User: The target is a DUF559 domain-containing protein from Sphingomonadales, and the binder is a 64-residue miniprotein.

Target: MTLPEVLLWQLLKSRPTGLKFRKQHPIGDLVADFYCDATKTVIEVDGVVHDLGTQPESDLKRDTVLRARGYRVVRIPAVEVLRDPTAMVEAILAACHSAPPPSALRAATSPGGGGS

Starting design: MPSLKEKYRDRPDITFEEWERVARARGLVDGAPYGSDNYWTNYVRNYAAYRRFKAEAEELRRAQ

Co-folded model of the target and the binder:
């Protein structure tokens, strides 16, 4: 794992707010950097250097597959993790808590009626 | 128009939803509609910015 991933894992492994995170979690033929099963949230840490190559195509294909399978995809710049890993984890936790579990989605979540 | 830091000085309990709406209206952050491809990525980015602003506002209030 890279340094940004190590910093995130040190905070995520403690089950913050009771949520269990896994590192390097397989989803089909893809591997998520971090994953929360309770909220179907995938967390991908983008590298520090962005060079020309296949990275944008791989990211798009990967994210599209994950979203089609019902996962939330959160892509985080490594530099932001290095800047303030605690704030980043708080943001991840807020995202995880902002929607109901999948089993309750149809019964408890009719947000279209109240809409923004 | 007061800065968001001035607004937070007297509002330590401002919610993310209220902050994000004001910040978006001022062009300080981007929002994405629910269900869009980058919704959760933008949510996390904006929430981290909100936490930083709250910490800065708390610092200003404590130094008062």
């Amino acid at each position: 794992m890279t340094l940004p991933e190590v910093l995130l894992w040190q905070l995520l492994k403690s089950r913050p707010t009771g949520l269990k995170f896994r590192k390097q979690h397989p989803i089909g033929d893809l591997v998520a950097d971090f994953y929360c099963d309770a909220t179907k949230t995938v967390i991908e840490v983008d590298g520090v250097v962005h060079d020309l190559g296949t990275q944008p195509e791989s990211d798009l294909k990967r994210d599209t597959v994950l979203r089609a399978r019902g996962y939330r995809v959160v892509r985080i710049p490594a530099v932001e993790v290095l800047r303030d890993p605690t704030a980043m984890v708080e943001a991840i936790l807020a995202a995880c808590h902002s929607a109901p579990p999948p089993s309750a989605l149809r019964a408890a979540t009719s947000p279209g009626g109240g809409g923004s | 128009m007061p800065s968001l830091k001035e607004k937070y000085r007297d509002r330590p309990d401002i919610t993310f939803e209220e902050w994000e709406r004001v910040a978006r209206a001022r062009g300080l952050v981007d929002g994405a509609p629910y269900g869009s491809d980058n919704y959760w990525t933008n949510y996390v980015r904006n929430y981290a910015a909100y936490r930083r602003f709250k910490a800065e506002a708390e610092e200003l209030r404590r130094a008062q």

How does the binder sit?

Expert: All structures and binding effects here are predictions and should not be taken as experimental results. The binder lays its third helix along a target strand and helix. Its Trp40, Tyr43, Val44 and Tyr47 cover a largely nonpolar patch including target Val74, Ala91, Ala94 and Ala95, while its Thr41 hydrogen-bonds to the strand's backbone. At the edges, binder Asp37 meets target Arg67, and binder Arg51 pairs with target Glu90.

User: Taking this design as the reference, what do p.Trp40Ile and p.Thr41Glu do to the binder?

Expert: The variant scores far below the reference, with no reliable pose. Trp40 normally spans target Arg72, Ala95, Ser98 and Ala99, and Thr41 bonds to the backbone of target Val73 and Arg75. Losing either the broad ring or the small hydroxyl side chain could be responsible.

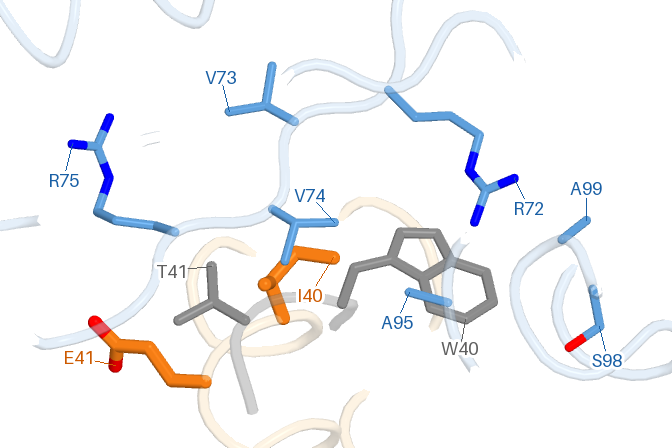
Binder p.Trp40Ile and p.Thr41Glu near target Arg72, Val73, Arg75 and Ala95, with old side chains gray, new ones orange and target residues blue. In every panel, a dashed line is a polar contact in that particular model; the text goes by what most predictions agree on, which may be fewer bonds.

User: What about p.Trp40Ile with p.Tyr47Thr?

Expert: This is a much poorer predicted binder, again without a trustworthy placement. Tyr47 covers target Glu90, Ala91 and Ala94, so two helix 3 rings shrink at once. Both trials share Ile40, which casts suspicion on it without isolating it.

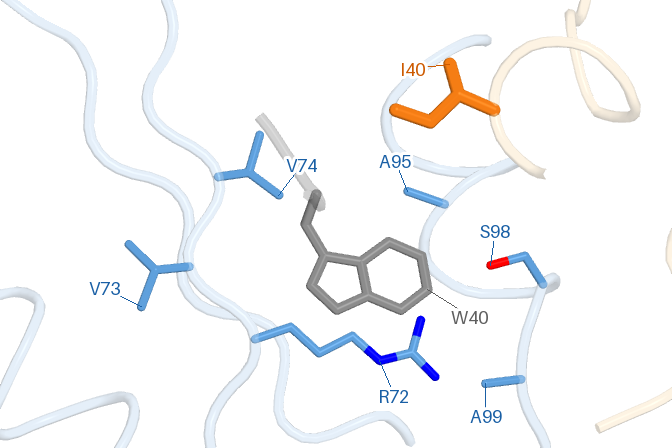
Binder p.Trp40Ile, overlaid on the reference pose, near target Arg72, Ala95 and Ser98.

User: And p.Arg52Trp with p.Ala55Arg, further along helix 3?

Expert: The modelled interface improves, making this the reference. Arg52 sits near the like charge of target Arg83, whereas Trp52 rests against target Glu80, Arg83 and Asp84. Arg55 forms a salt bridge to target Asp84, where alanine has no lasting contact. The pose shifts, adding contacts that include a bridge from binder Arg45 to target Glu80. Relieved repulsion and new pairing could both contribute.

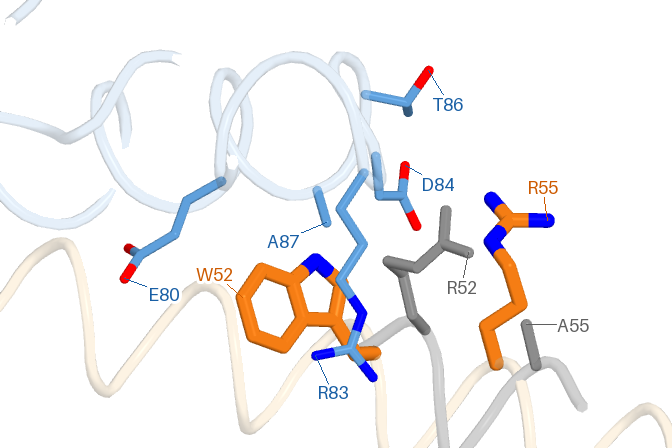
Binder p.Arg52Trp and p.Ala55Arg near target Glu80, Arg83 and Asp84.

User: How do p.Lys5Ala and p.Asp37Glu fare?

Expert: They come out ahead in the prediction, and both join the reference. Position 5, in helix 1, has no stable target contact either way. Loop residue 37 keeps its backbone hydrogen bond to target Arg67 and adds a salt bridge, while binder Asn38 also bonds to that arginine. These links may explain the gain, though an indirect effect of Ala5 remains possible.

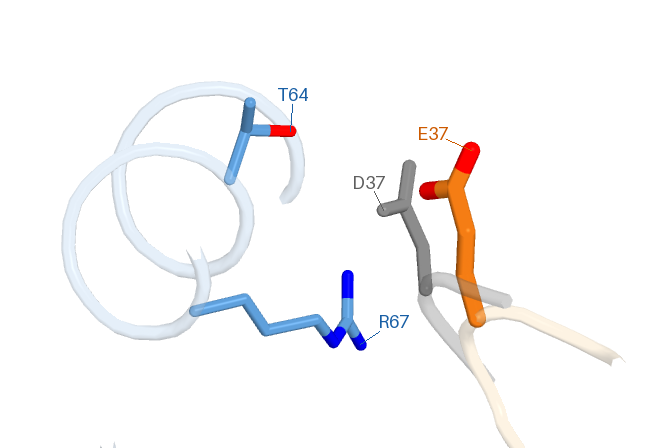
Binder p.Asp37Glu near target Thr64 and Arg67.

User: What if p.Glu37Asp is combined with p.Ala48Leu?

Expert: The variant scores about level with the reference, which stays. In helix 3, Leu48 settles against target Ala87, Met88 and Ala91, which alanine only grazes. The pose shifts, however, and binder Asn38, Val44 and Arg45 lose contacts, perhaps offsetting that gain. Asp37 also bridges to target Arg67 here, so the pairing does not require glutamate's length.

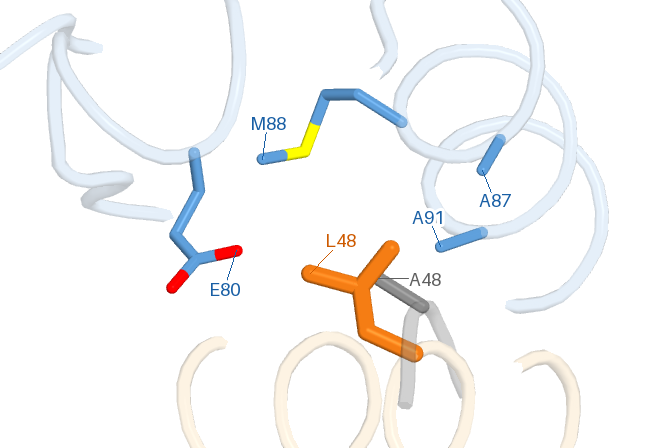
Binder p.Ala48Leu near target Ala87, Met88 and Ala91.

User: What happens with p.Tyr43Glu and p.Arg51Asn?

Expert: The modelled interface deteriorates sharply. Tyr43 lies across target Ala94, Ala95 and Ser98, while glutamate hardly reaches the last two. Asn51 gives up the bridge to target Glu90 and bonds to the backbone of target Ala87. A charge probably suits the alanine patch poorly, but the two effects cannot be separated.

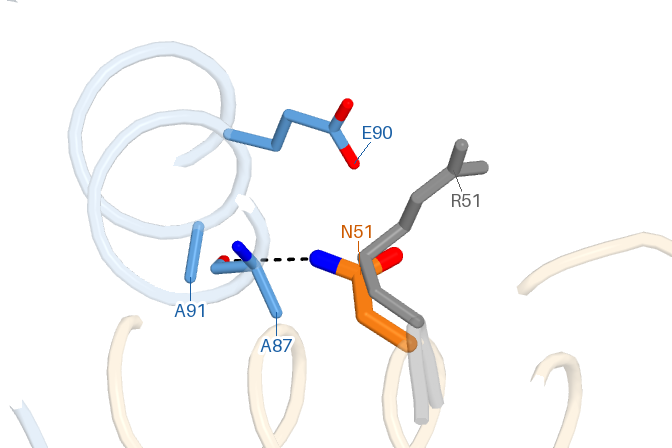
Binder p.Arg51Asn near target Ala87, Glu90 and Ala91.

User: And p.Val44Ile alone?

Expert: It falls far behind in the prediction, and no dependable pose emerges. Val44, in the middle of the binding helix, nestles among target Val74, Ala91 and Ile92. Isoleucine adds just one carbon, which suggests this pocket has little spare room.

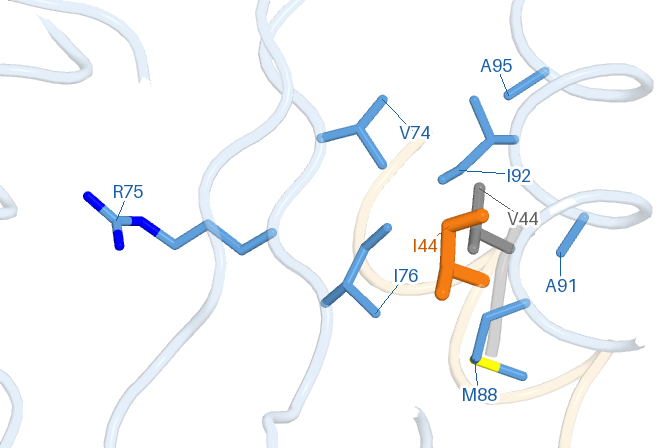
Binder p.Val44Ile near target Val74, Ala91 and Ile92.

User: How about p.Trp40Val with p.Trp52Tyr?

Expert: Together they score far below the reference, leaving the binding mode uncertain. Valine is unlikely to span Trp40's site, from target Arg72 to Pro100, and tyrosine offers a smaller ring to target Arg83 and Asp84. Every Trp40 replacement so far fares badly, though always alongside another substitution.

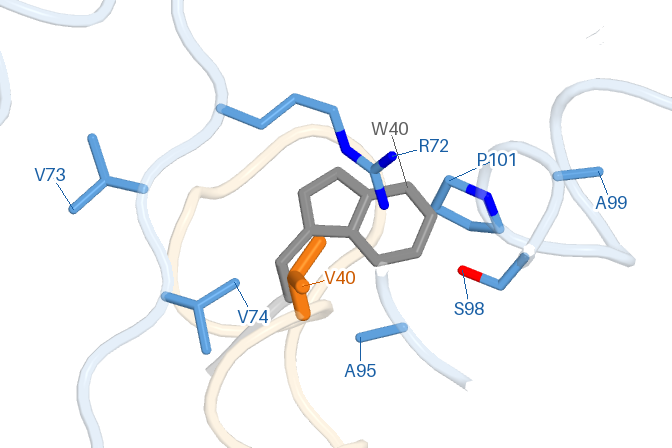
Binder p.Trp40Val near target Arg72, Ala95, Ser98 and Ala99.

User: What does p.Arg51Ile do?

Expert: It gives a better predicted binder and is carried forward. Ile51 still lies against target Ala87 and Glu90, but without the salt bridge. As the pose shifts, binder Tyr34 gains target Pro100 and Pro101, while binder Asn38, Trp40 and Thr41 lose contacts. The bridge appears dispensable, and a compact nonpolar side chain may suit this stretch of target helix better.

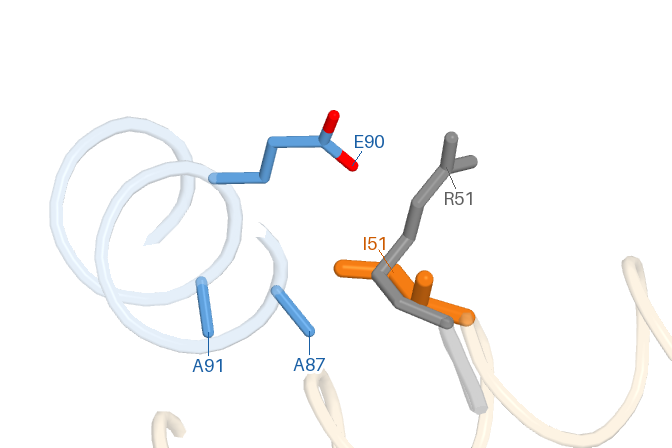
Binder p.Arg51Ile near target Ala87, Glu90 and Ala91.

User: And p.Tyr47Met with p.Arg55Met?

Expert: That pair comes out behind in the prediction. Met47 keeps tyrosine's contacts with target Ala91 and Ala94, but Met55 loses the bridge to target Asp84 and only brushes it, and the pose shifts. The missing charge pair is a plausible cause, although losing the ring may matter too.

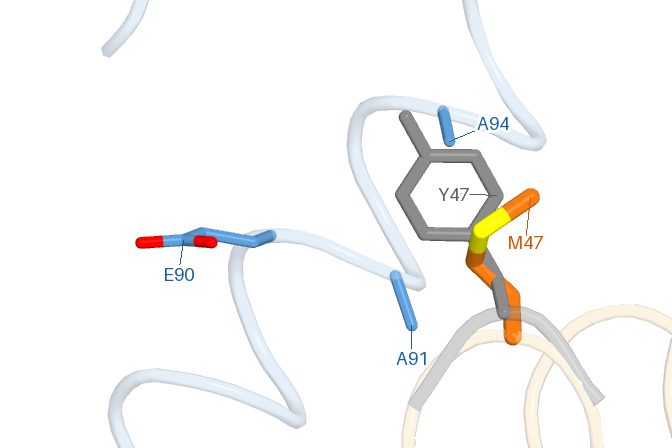
Binder p.Tyr47Met near target Glu90, Ala91 and Ala94.

User: What comes of p.Glu37Trp and p.Tyr39Met?

Expert: The variant is a far poorer predicted binder and cannot be placed with confidence. In the reference, Glu37 lies against target Arg67, and Tyr39, in helix 3, touches target Pro101. Removing an acid beside arginine, adding bulk to the loop or taking a ring away from proline could each hurt.

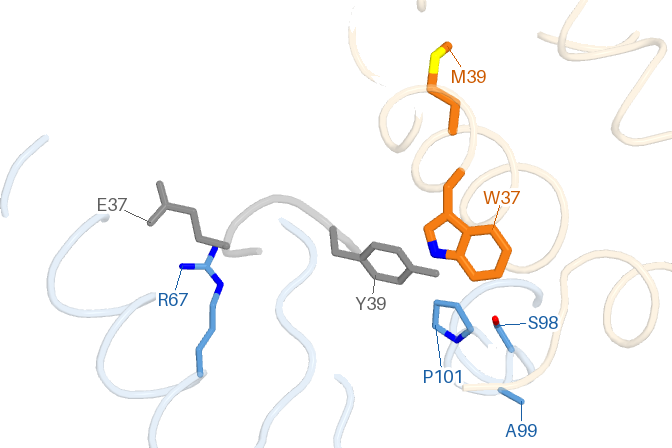
Binder p.Glu37Trp and p.Tyr39Met, overlaid on the reference pose, near target Arg67 and Pro101.

User: What about reversing a charge with p.Arg45Glu?

Expert: The prediction is essentially unchanged, and the reference stays. Arg45, in helix 3, bridges to target Glu80, whereas Glu45 has no persistent partner. The pose shifts and binder Val44 loses target Ile92. Since even the opposite charge is tolerated, this bridge probably contributes little.

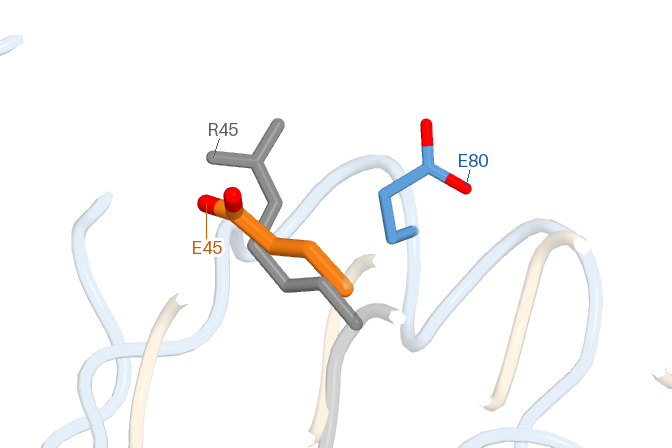
Binder p.Arg45Glu near target Glu80.

User: And p.Tyr43Asn?

Expert: It scores far below the reference, with no credible pose. Being a single substitution, it ties the loss to position 43. Short, polar asparagine probably cannot cover target Ala94, Ala95 and Ser98 as the ring does.

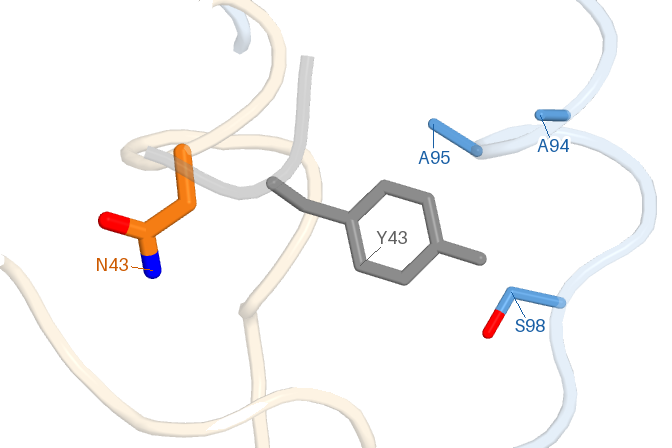
Binder p.Tyr43Asn, overlaid on the reference pose, near target Ala94, Ala95 and Ser98.

User: How does the trial with p.Thr41Tyr and p.Arg55Tyr go?

Expert: The modelled interface deteriorates badly. Tyr41 leans on target Arg75 and Pro77 but lacks threonine's hydrogen bond to the strand, and Tyr55 only skims target Asp84 in place of the salt bridge. The shifted pose also brings binder Glu37 near the like charge of target Asp63. Added bulk seems a poor trade for these polar links.

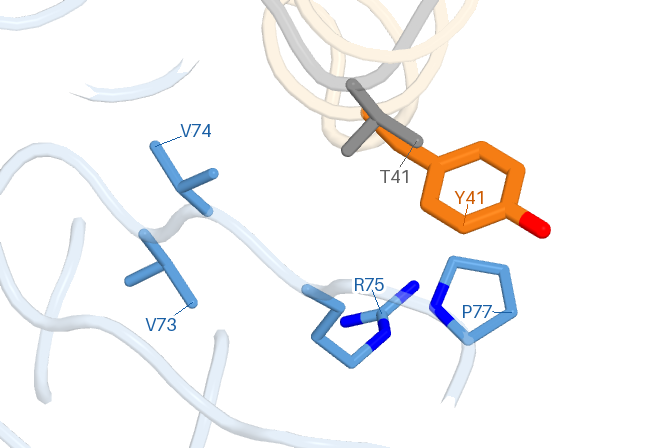
Binder p.Thr41Tyr near target Val73, Arg75 and Pro77.

User: What about p.Val44Ala with p.Arg45Gly?

Expert: This variant lands far behind in the prediction, without a settled pose. Alanine would underfill the pocket of target Val74, Ala91 and Ile92. Glycine removes the seemingly dispensable bridge to target Glu80, but it can also destabilize a helix, so either substitution could be responsible.

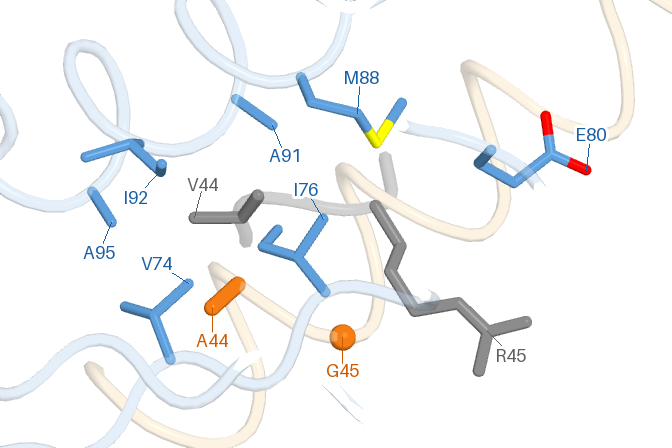
Binder p.Val44Ala and p.Arg45Gly near target Val74, Glu80, Ala91 and Ile92.

User: And p.Tyr43Phe?

Expert: It scores on a par with the reference, so tyrosine stays. Phenylalanine covers the same target residues, Ala94, Ala95 and Ser98. Set beside the asparagine result, this suggests that the ring matters and the hydroxyl adds little.

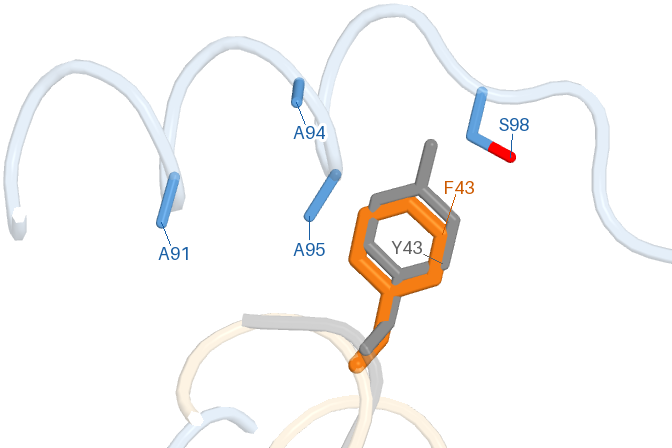
Binder p.Tyr43Phe near target Ala94, Ala95 and Ser98.

User: What do p.Tyr34Ile and p.Tyr43Leu do?

Expert: They make a much poorer predicted binder, whose placement is unresolved. Loop residue Tyr34 normally rests on target Pro100, Pro101 and Ala104, and Tyr43 on the alanine patch. Branched side chains may not reproduce those flat contacts, though this trial cannot say which ring is missed more.

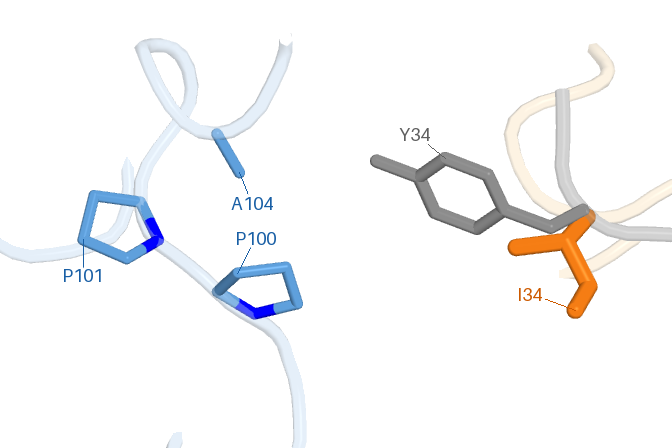
Binder p.Tyr34Ile near target Pro100, Pro101 and Ala104.

User: How about p.Ala48Pro with p.Arg55Val?

Expert: The pair scores far below the reference and yields no convincing pose. Ala48 makes only glancing contact with target Met88 and Ala91, but proline there probably disrupts the binding helix. Valine at 55 also cannot form a salt bridge to target Asp84.

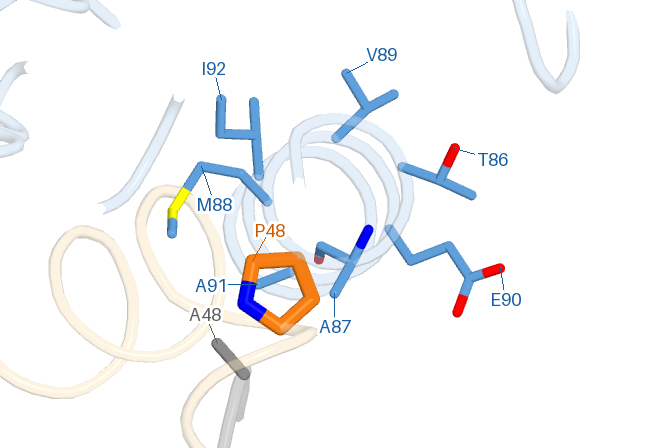
Binder p.Ala48Pro, overlaid on the reference pose, near target Ala87, Met88 and Ala91.

User: And p.Gly31Val with p.Arg45Leu?

Expert: The modelled interface improves, and both are kept. Leu45 trades the bridge to target Glu80 for nonpolar contact with target Pro77. Loop residue Val31 just reaches target Arg106, where glycine has no regular contact. In the shifted pose, that arginine gains a salt bridge with binder Glu20, a hydrogen bond with binder Asn42 and contact with binder Tyr39. The credit could belong to either substitution.

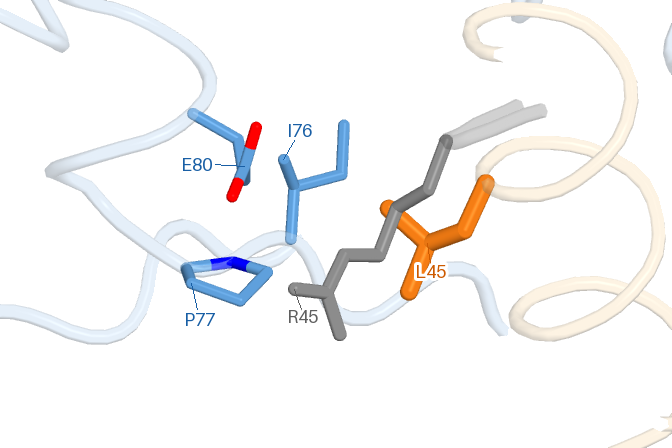
Binder p.Arg45Leu near target Ile76, Pro77 and Glu80.

User: Which design is best overall?

Expert: That last variant, which scores far above the start and has a confidently predicted interface. It carries p.Lys5Ala, p.Gly31Val, p.Asp37Glu, p.Arg45Leu, p.Arg51Ile, p.Arg52Trp and p.Ala55Arg.

Final design: MPSLAEKYRDRPDITFEEWERVARARGLVDVAPYGSENYWTNYVLNYAAYIWFKREAEELRRAQ

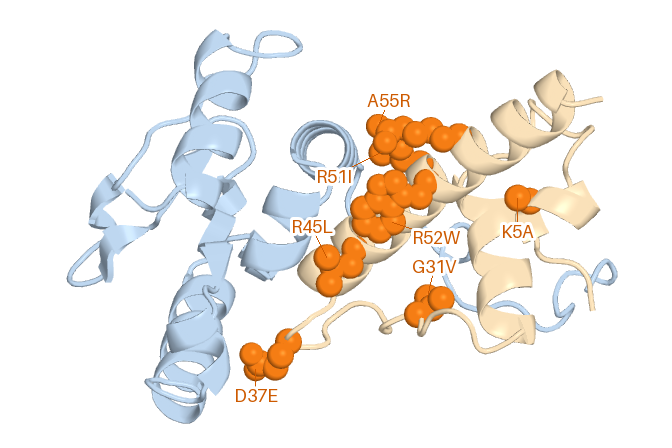
The whole final complex, with the target pale blue, the binder pale orange and side chains that differ from the start as orange spheres.

User: So what does this target want from a binder?

Expert: The predictions favor an intact helix with a closely fitted nonpolar face. Single substitutions give the clearest guidance: valine at binder position 44 for the pocket by target Val74 and Ile92, an aromatic ring at 43 over target Ala94 and Ala95, and isoleucine over arginine at 51. Paired substitutions support, less firmly, keeping binder Trp40, the strand-binding Thr41 and the rings at 34, 39 and 47.

Around that core, the predictions favor an acid at binder position 37 for target Arg67, leucine at 45 for target Pro77, tryptophan at 52 beside target Arg83, and arginine at 55 for target Asp84. Salt bridges to target Glu80 and Glu90 appear expendable. They argue against resizing binder Val44, shrinking Trp40, placing a small polar or charged residue at 43, or putting proline or glycine in the binding helix.